The site on this YdaS family helix-turn-helix protein from Sutterella wadsworthensis is rich in lysine and arginine, with a few glutamates and small hydrophobic patches among them. A binder has to accommodate those flexible, charged side chains while fitting against short helices and their connecting loops.

Target sequence: MTEKSSNAVQRAVEKLGSQKALAKVCTPEVSRQAVAFWKKLGYVPARHVPAVNLATGIPRSELNPLFK

Starting antibody Fv: VH: EVQLVESGAEVKKPGASVKVSCKASGYTSTRAYMHWVRQAPGQRLEWMGWIAIGDGETKYSQKFQDRVTITRDTSASTAYMELSSLRSEDTAIYYCARVSVRTVVDSDGDYDDPSEYWGQGTLVTVSS VL: QSALTQPASVSGSPGQSITISCTGTSSDVGKLGLVSWFQQHPGKAPKLMLYDDDDRASGVSSRFSGSKSGNTASLTISGLQAEDEADYYCSSYAYGGGRVFGGGTKLTVL

Modelled complex:
């Protein structure tokens, strides 16, 4: 357990309530395991960034560094 | 174990404001959201908004956004909900609810284990 | 945002199974978020029973189960007991993590 700021994927999961919830907002829907992997990487794959941004309000540049 | 204790019941006149506090005790982290939900007598639960404990980001229900302000004091482990321009229809029990998601590791890898704790409710009565 | 529609009341006898429905009216319950179910006894705060449509909260009896098909979620209580008599609310997330609650269903155990 850590109190430090988590990566943007972890914040997205926390906003939506679960890995399943984040997986479900993606188009096409991804697996929970894919989201778990993104949490370890610290970013959302570029093709999924628009949907996650819409669902969570987290800026695209925070979700994936390629959007800077 | 997390426990939420809300401030005591209040009686207000129309046009006044009320500020309800919600203090968390036990082990708590800043990776949580404090929600505020009200329930008028005999009525449904009504979501008012939330605050992210860690960074203070808020989201408000469209119905309440003009009159509600949610704040927190992380050093006191306390969240606050202030509702202004009170009317008789604001008479309700006001609940705080702390929602968090913990990462748990098992044989399938990391997954989330949500937790949710509710305060005992604060009765706010608005009467002339 | 959207309303969630629940029947006002349902009833059953001890030992029976009952189902409470929750239907979205203007948002896609299955698309925008997952459904949670809360139990509320008189004078008490709501208690989370199910989340993510069908996952039980810690300590909740396996007699409580959930499902979702299309725009309708269901809470099923098997082996109905007197202490199950309560109000039940469904809830879904909206954009940005806000919550929407159903109107509630009073369960009576006869």

All structures and binding effects here are computed, not measured, and may be mistaken. Numbering is sequential along each chain. Binder residues are marked VH or VL, and unmarked residues belong to the target. Each variant is made from and compared with the template, the best design up to that point.

At the start, VH Arg31 and VH Tyr33 meet Glu14, while CDR-H3 reaches Gln19, Arg32 and Lys39. VL covers the helix bearing Lys20 and Lys24, and VL Tyr95 rests on Leu54 and Ala55.

Carrying VH S29G, VH D112E and VL G97I, the binder is predicted to attach about as firmly as before. VH Asp112 lies against Ser18 and Gln19 and hydrogen-bonds to the Gln19 backbone. The longer glutamate gives up Ser18 and the backbone bond for Val13, another bond to Gln19 and a salt bridge with Lys39, plausibly an even trade. The other positions make little contact, and the template stays.

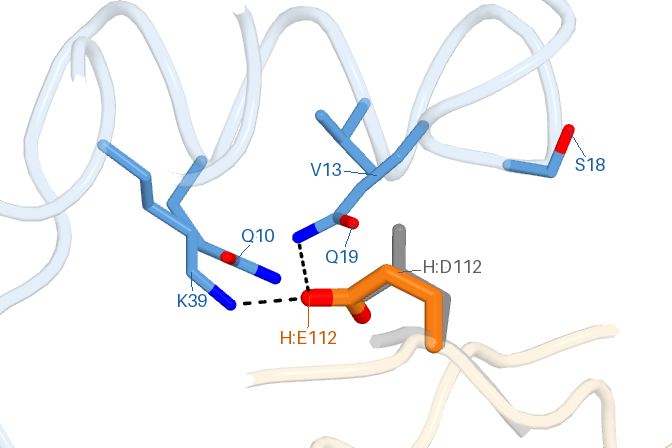
VH D112E near Gln19 and Lys39, with the old side chain gray, the new one orange and target residues blue. The close-ups each come from a single predicted structure, whose polar contacts are dashed; only those that persist from model to model count as bonds in the text.

Applied to the template, VH D110A, VH D112Q and VL G96K disfavor predicted binding and are dropped. No reliable pose emerges, so any explanation is tentative. CDR-H3 loses two acids facing a basic surface, and lysine replaces a CDR-L3 glycine whose backbone bonds to Ala55.

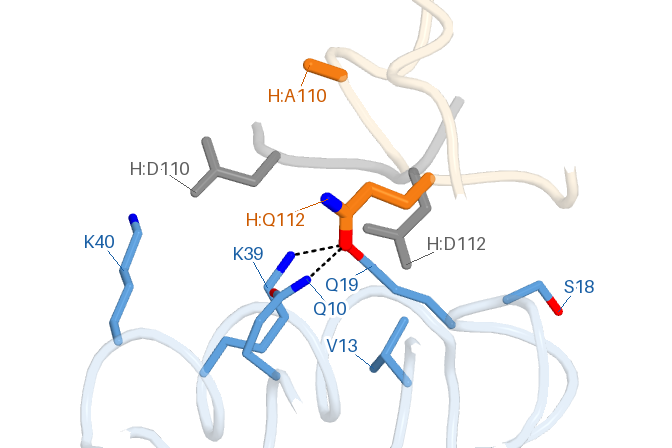
VH D112Q and VH D110A, with Gln19, Lys39 and Lys40.

Checked computationally, VH Y111I, VH D112E and VL D54L look like a downgrade and are discarded. The model cannot place this variant with confidence. Since VH D112E is tolerated in the first variant, suspicion falls on losing the VH Tyr111 ring against Arg32, or the CDR-L2 acid near Lys20.

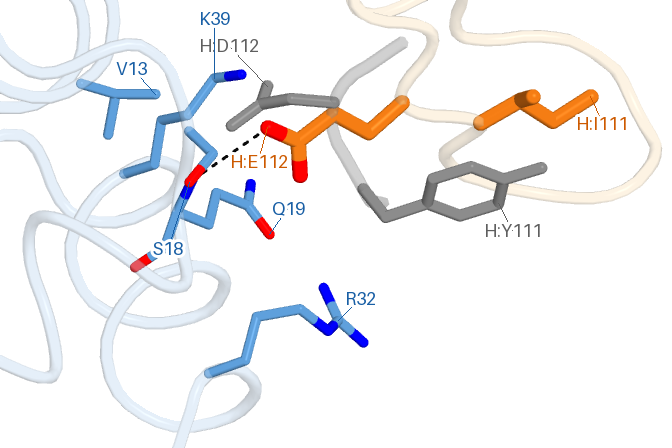
VH D112E and VH Y111I, with Gln19, Arg32 and Lys39.

For VL L34V, the computed binding call is unchanged, and so is the template. Valine covers Lys20, Ala21 and Lys24 as leucine does, suggesting that a smaller aliphatic group suffices in this CDR-L1 position. The Lys20 salt bridge moves from VL Asp55 to VL Asp53.

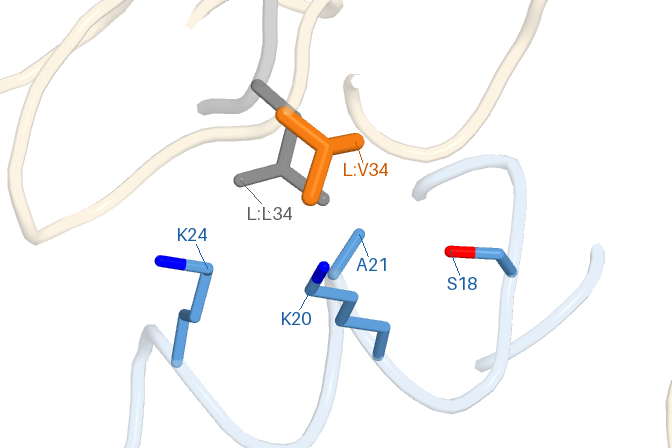
VL L34V beside Lys20, Ala21 and Lys24.

Carrying VL G97V, the binder is expected to attach more firmly, and this becomes the template. The CDR-L3 glycine only grazes Lys15, and valine has no lasting target contact, although VH Asp112 gains a hydrogen bond to Gln19. The effect is presumably indirect. Isoleucine here brings no net gain in the first variant, so simple loop stiffening is an uncertain explanation.

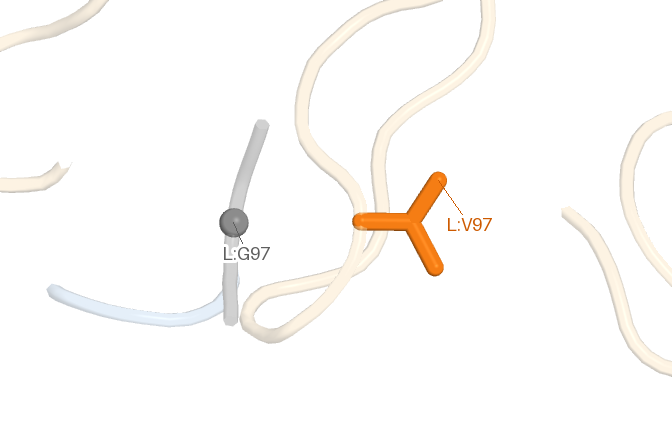
VL G97V, with the old binder laid onto the new pose and no target residue near enough to draw.

Applied together, VH Y33F, VL K31R and VL L34V favor predicted binding and are carried forward. VH Phe33 and VL Val34 preserve their predecessors' packing. VL Arg31 keeps the lysine's backbone bond to Lys24, adds bonds to the Lys24 and Cys26 backbone, and lies against Glu29. Its guanidinium seems well suited to the carbonyls where this helix ends. Elsewhere, VH Asp55 and VH Glu57 pair with Arg11, while VL Asp54 and VL Asp55 release Lys20. This variant alone cannot apportion the credit.

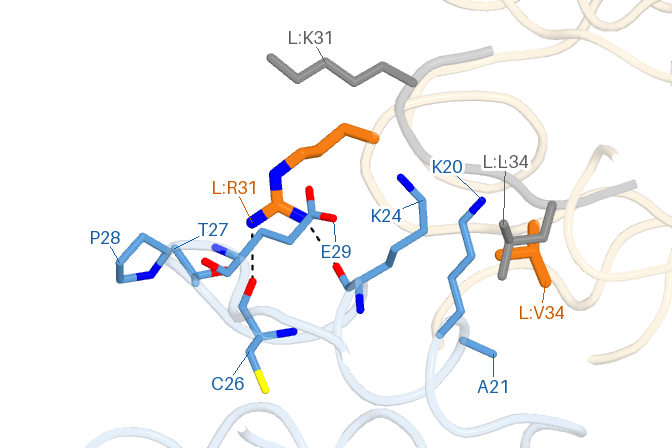
VL L34V and VL K31R, with Lys20, Lys24, Cys26 and Glu29.

Modelled together, VL G33P, VL D55E and VL R99M look like a large downgrade and are rejected. VL Glu55 gains a salt bridge with Lys20, but the VL Arg31 backbone bond to Lys24 and the bridges to Arg11 disappear. Proline may distort CDR-L1 where glycine skims Lys24, though VL position 99, which has no steady target contact, could also matter.

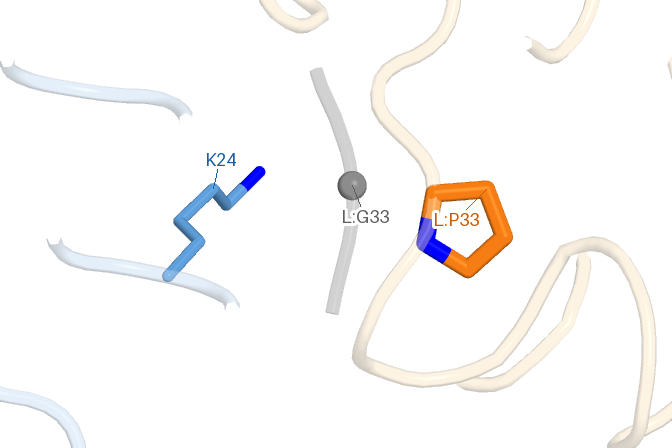
VL G33P near Lys24.

For VH R31H, VH D110Y and VH D112S, the predicted call is much weaker binding, so the template stands. VH His31 still touches Glu14 but loses the salt bridge. VH Tyr110 trades a backbone bond to Arg32 for packing on Ala36 and Lys40, and VH Ser112 keeps part of the hold on Gln19 but loses Ser18. Packing apparently fails to replace the charged groups.

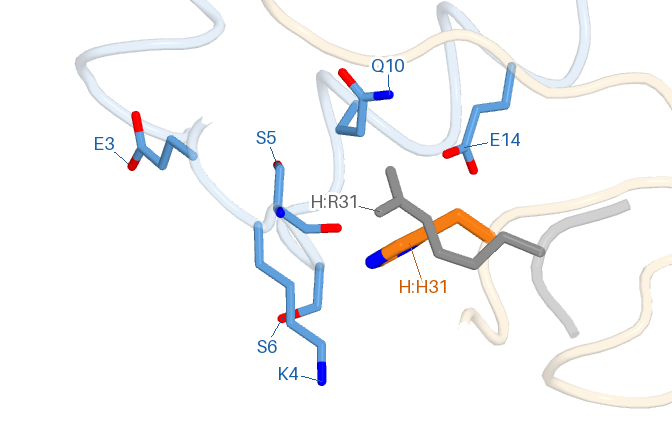
VH R31H, with Ser5, Ser6 and Glu14.

Carrying VH F33R, VH A52E and VL G96L, the binder is predicted to attach far less firmly, and the set is dropped. No dependable pose is found. Arginine replaces a ring lying on Glu14 and Lys15, where it might repel the lysine, and the other substitutions enlarge small residues near Arg11 and Leu54.

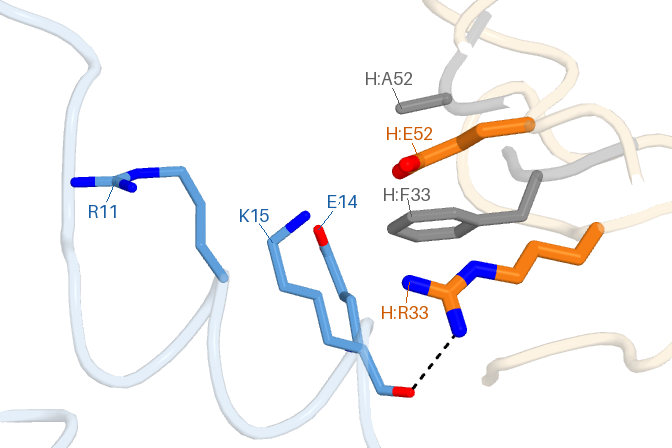
VH F33R and VH A52E, with Arg11, Glu14 and Lys15.

Applied to the template, VH W50E, VH T103D and VH D110P strongly disfavor modelled binding and are not kept. The pose is again unresolved. The substitutions remove a large CDR-H2 ring near Lys15, replace the threonine that bonds to Gln10 and Lys39, and constrain the backbone that meets Arg32. Adding acids is evidently no guarantee of success on this basic surface.

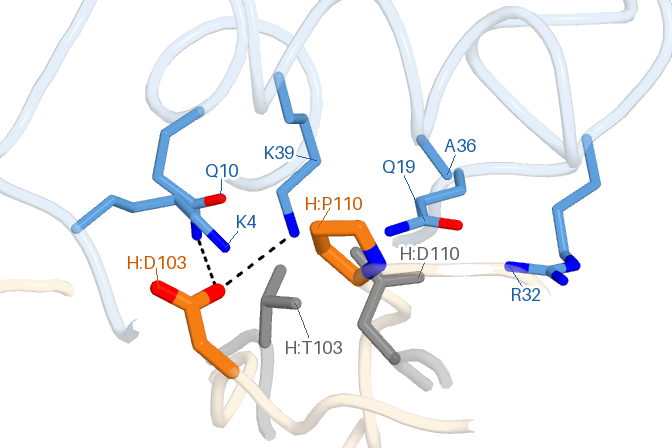
VH D110P and VH T103D, with Gln10, Arg32 and Lys39.

Checked in silico, VH R102Y, VH D110E and VL G30M look like a major downgrade and are set aside. VH Glu110 bridges to Lys4 and Lys39 but loses the backbone bond to Arg32. Neither other new side chain holds the target, and VL Arg31 loses its backbone bond to Lys24 and its packing on Glu29. Replacing the adjacent glycine may disturb CDR-L1.

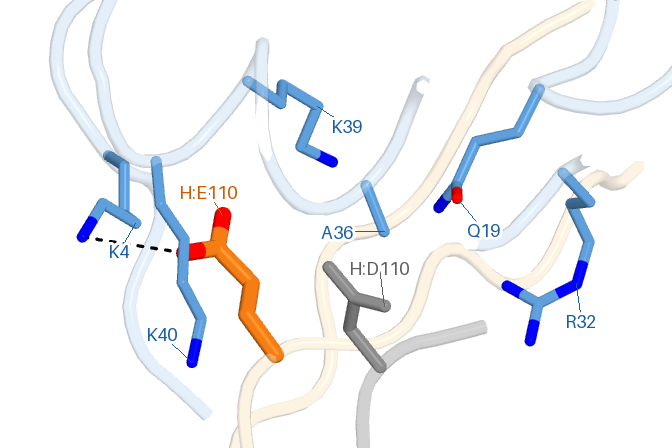
VH D110E, with Lys4, Arg32 and Lys39.

For VL D55E alone, predicted binding is unchanged, and the template is retained. Neither acid keeps a steady target contact from this CDR-L2 position. The substitution is therefore unlikely to explain the earlier loss with VL G33P and VL R99M.

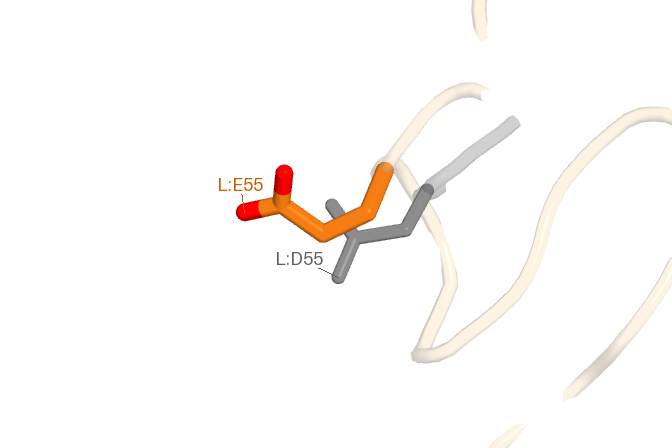
VL D55E, with no target residue close enough to draw.

Carrying VH V101Y, the binder is expected to attach less firmly, so valine stays. It fits against Val13, Glu14 and Gly17, where a helix turns into a loop. Tyrosine bonds to the Glu14 backbone but loses Val13, and VH Asp112 leaves Ser18 and the Gln19 backbone while gaining Lys39. The bulky ring probably displaces CDR-H3.

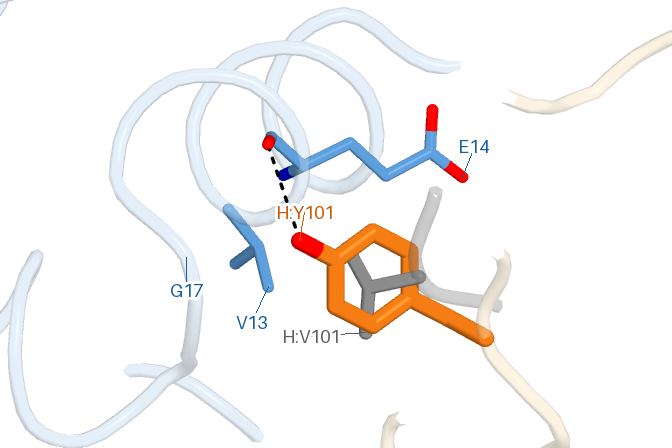
VH V101Y against Val13, Glu14 and Gly17.

Applied together, VL L32F, VL D55E and VL A94L favor predicted binding and enter the template. VL Phe32 brushes Thr27 as well as Lys24 and Val25, while the other two make no steady target contact. These contacts do not explain the gain. With VL D55E neutral alone, the larger hydrophobic side chains may be supporting the VL loops.

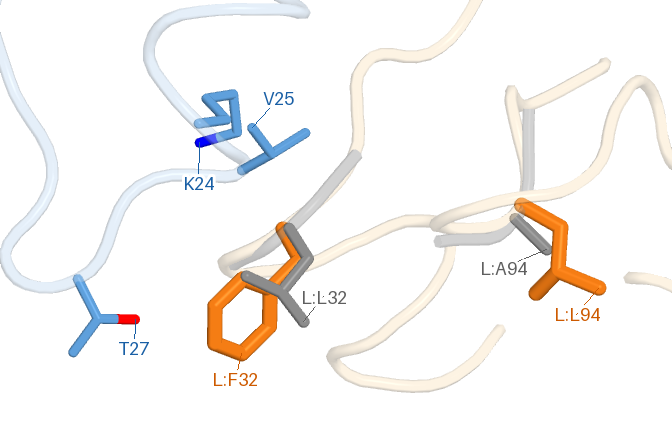
VL L32F and VL A94L, with Lys24, Val25 and Thr27.

Modelled together, VH R31F, VH T103Y and VH D110S look like a downgrade and are discarded. VH Phe31 touches Glu14 without a salt bridge, and VH Tyr103 lies on Gln19 and Lys39 but loses the hydrogen bond to Lys39. VH Ser110 keeps the backbone bond to Arg32 yet lacks the aspartate's bridges to Lys39 and Lys40. The lost polar pairings are the likely cost.

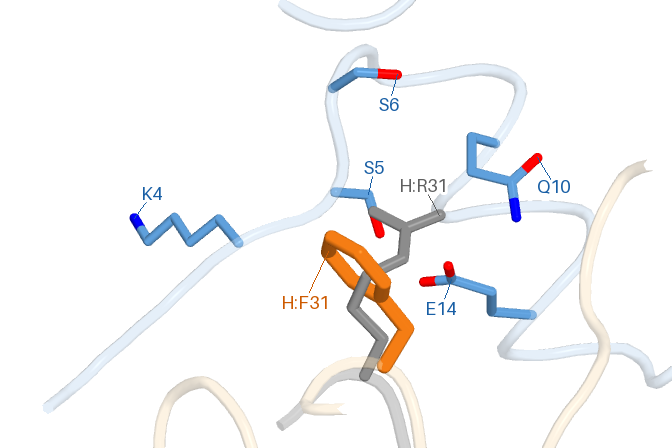
VH R31F, with Lys4, Ser5 and Glu14.

For the reversion VL R31K, the computed call is weaker binding, and arginine stays. Lysine retains only the backbone bond to Lys24, losing the side-chain bonds to the Lys24 and Cys26 backbone and the packing and salt bridge with Glu29. Both residues are positive, so arginine's reach and broad hydrogen-bonding group appear to make the difference.

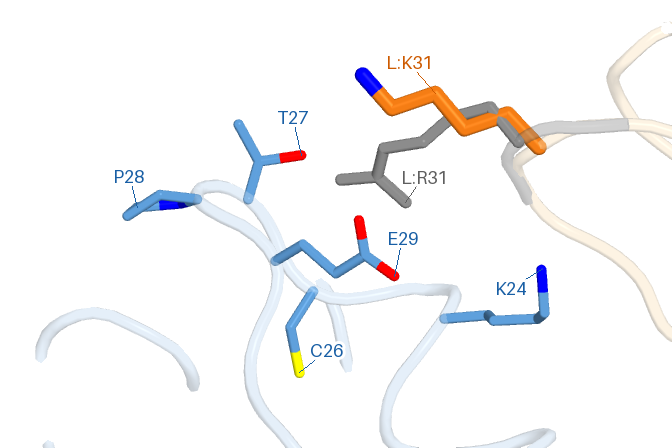
VL R31K, with Lys24, Cys26 and Glu29.

The best design carries VH Y33F with VL K31R, L32F, L34V, D55E, A94L and G97V. It has a confidently modelled interface and is predicted to bind far better than the starting Fv.

Final sequence: VH: EVQLVESGAEVKKPGASVKVSCKASGYTSTRAFMHWVRQAPGQRLEWMGWIAIGDGETKYSQKFQDRVTITRDTSASTAYMELSSLRSEDTAIYYCARVSVRTVVDSDGDYDDPSEYWGQGTLVTVSS VL: QSALTQPASVSGSPGQSITISCTGTSSDVGRFGVVSWFQQHPGKAPKLMLYDDDERASGVSSRFSGSKSGNTASLTISGLQAEDEADYYCSSYLYGVGRVFGGGTKLTVL

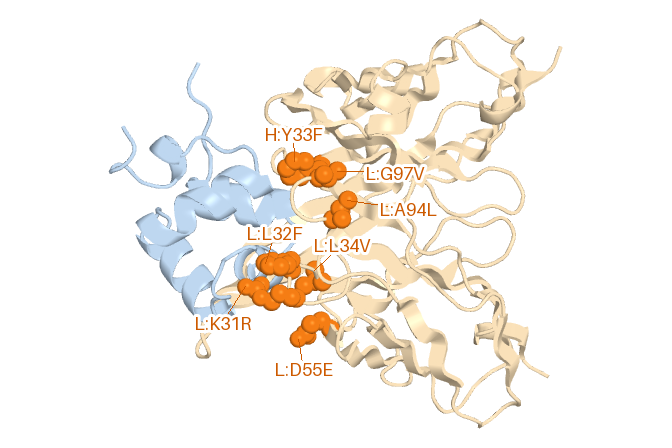
The final complex, with the target pale blue, the binder pale orange and side chains that differ from the start as orange spheres.

The predictions favor a binder that places each charge precisely. The clearest preferences are arginine at VL 31, for the helix end at Lys24 and the loop through Glu29, and compact valine over tyrosine at VH 101, against Val13 and Glu14. Valine at VL 97 also helps, apparently indirectly.

Combined substitutions give weaker support for keeping VH Arg31 opposite Glu14, an aromatic ring at VH 33, VH Thr103 and VH Asp110 toward Lys39, and an acid at VH 112 beside Gln19. The modelled interface also uses CDR-H2 acids for Arg11 and Lys15, CDR-L2 acids for Lys20, an aliphatic residue at VL 34, and VL Tyr95 on Leu54 and Ala55.

The predictions argue against adding bulk at VH 101 or trading salt bridges for aromatic packing. Replacing the glycines at VL 30, 33 and 96 also looks risky, although none of those substitutions is tested alone.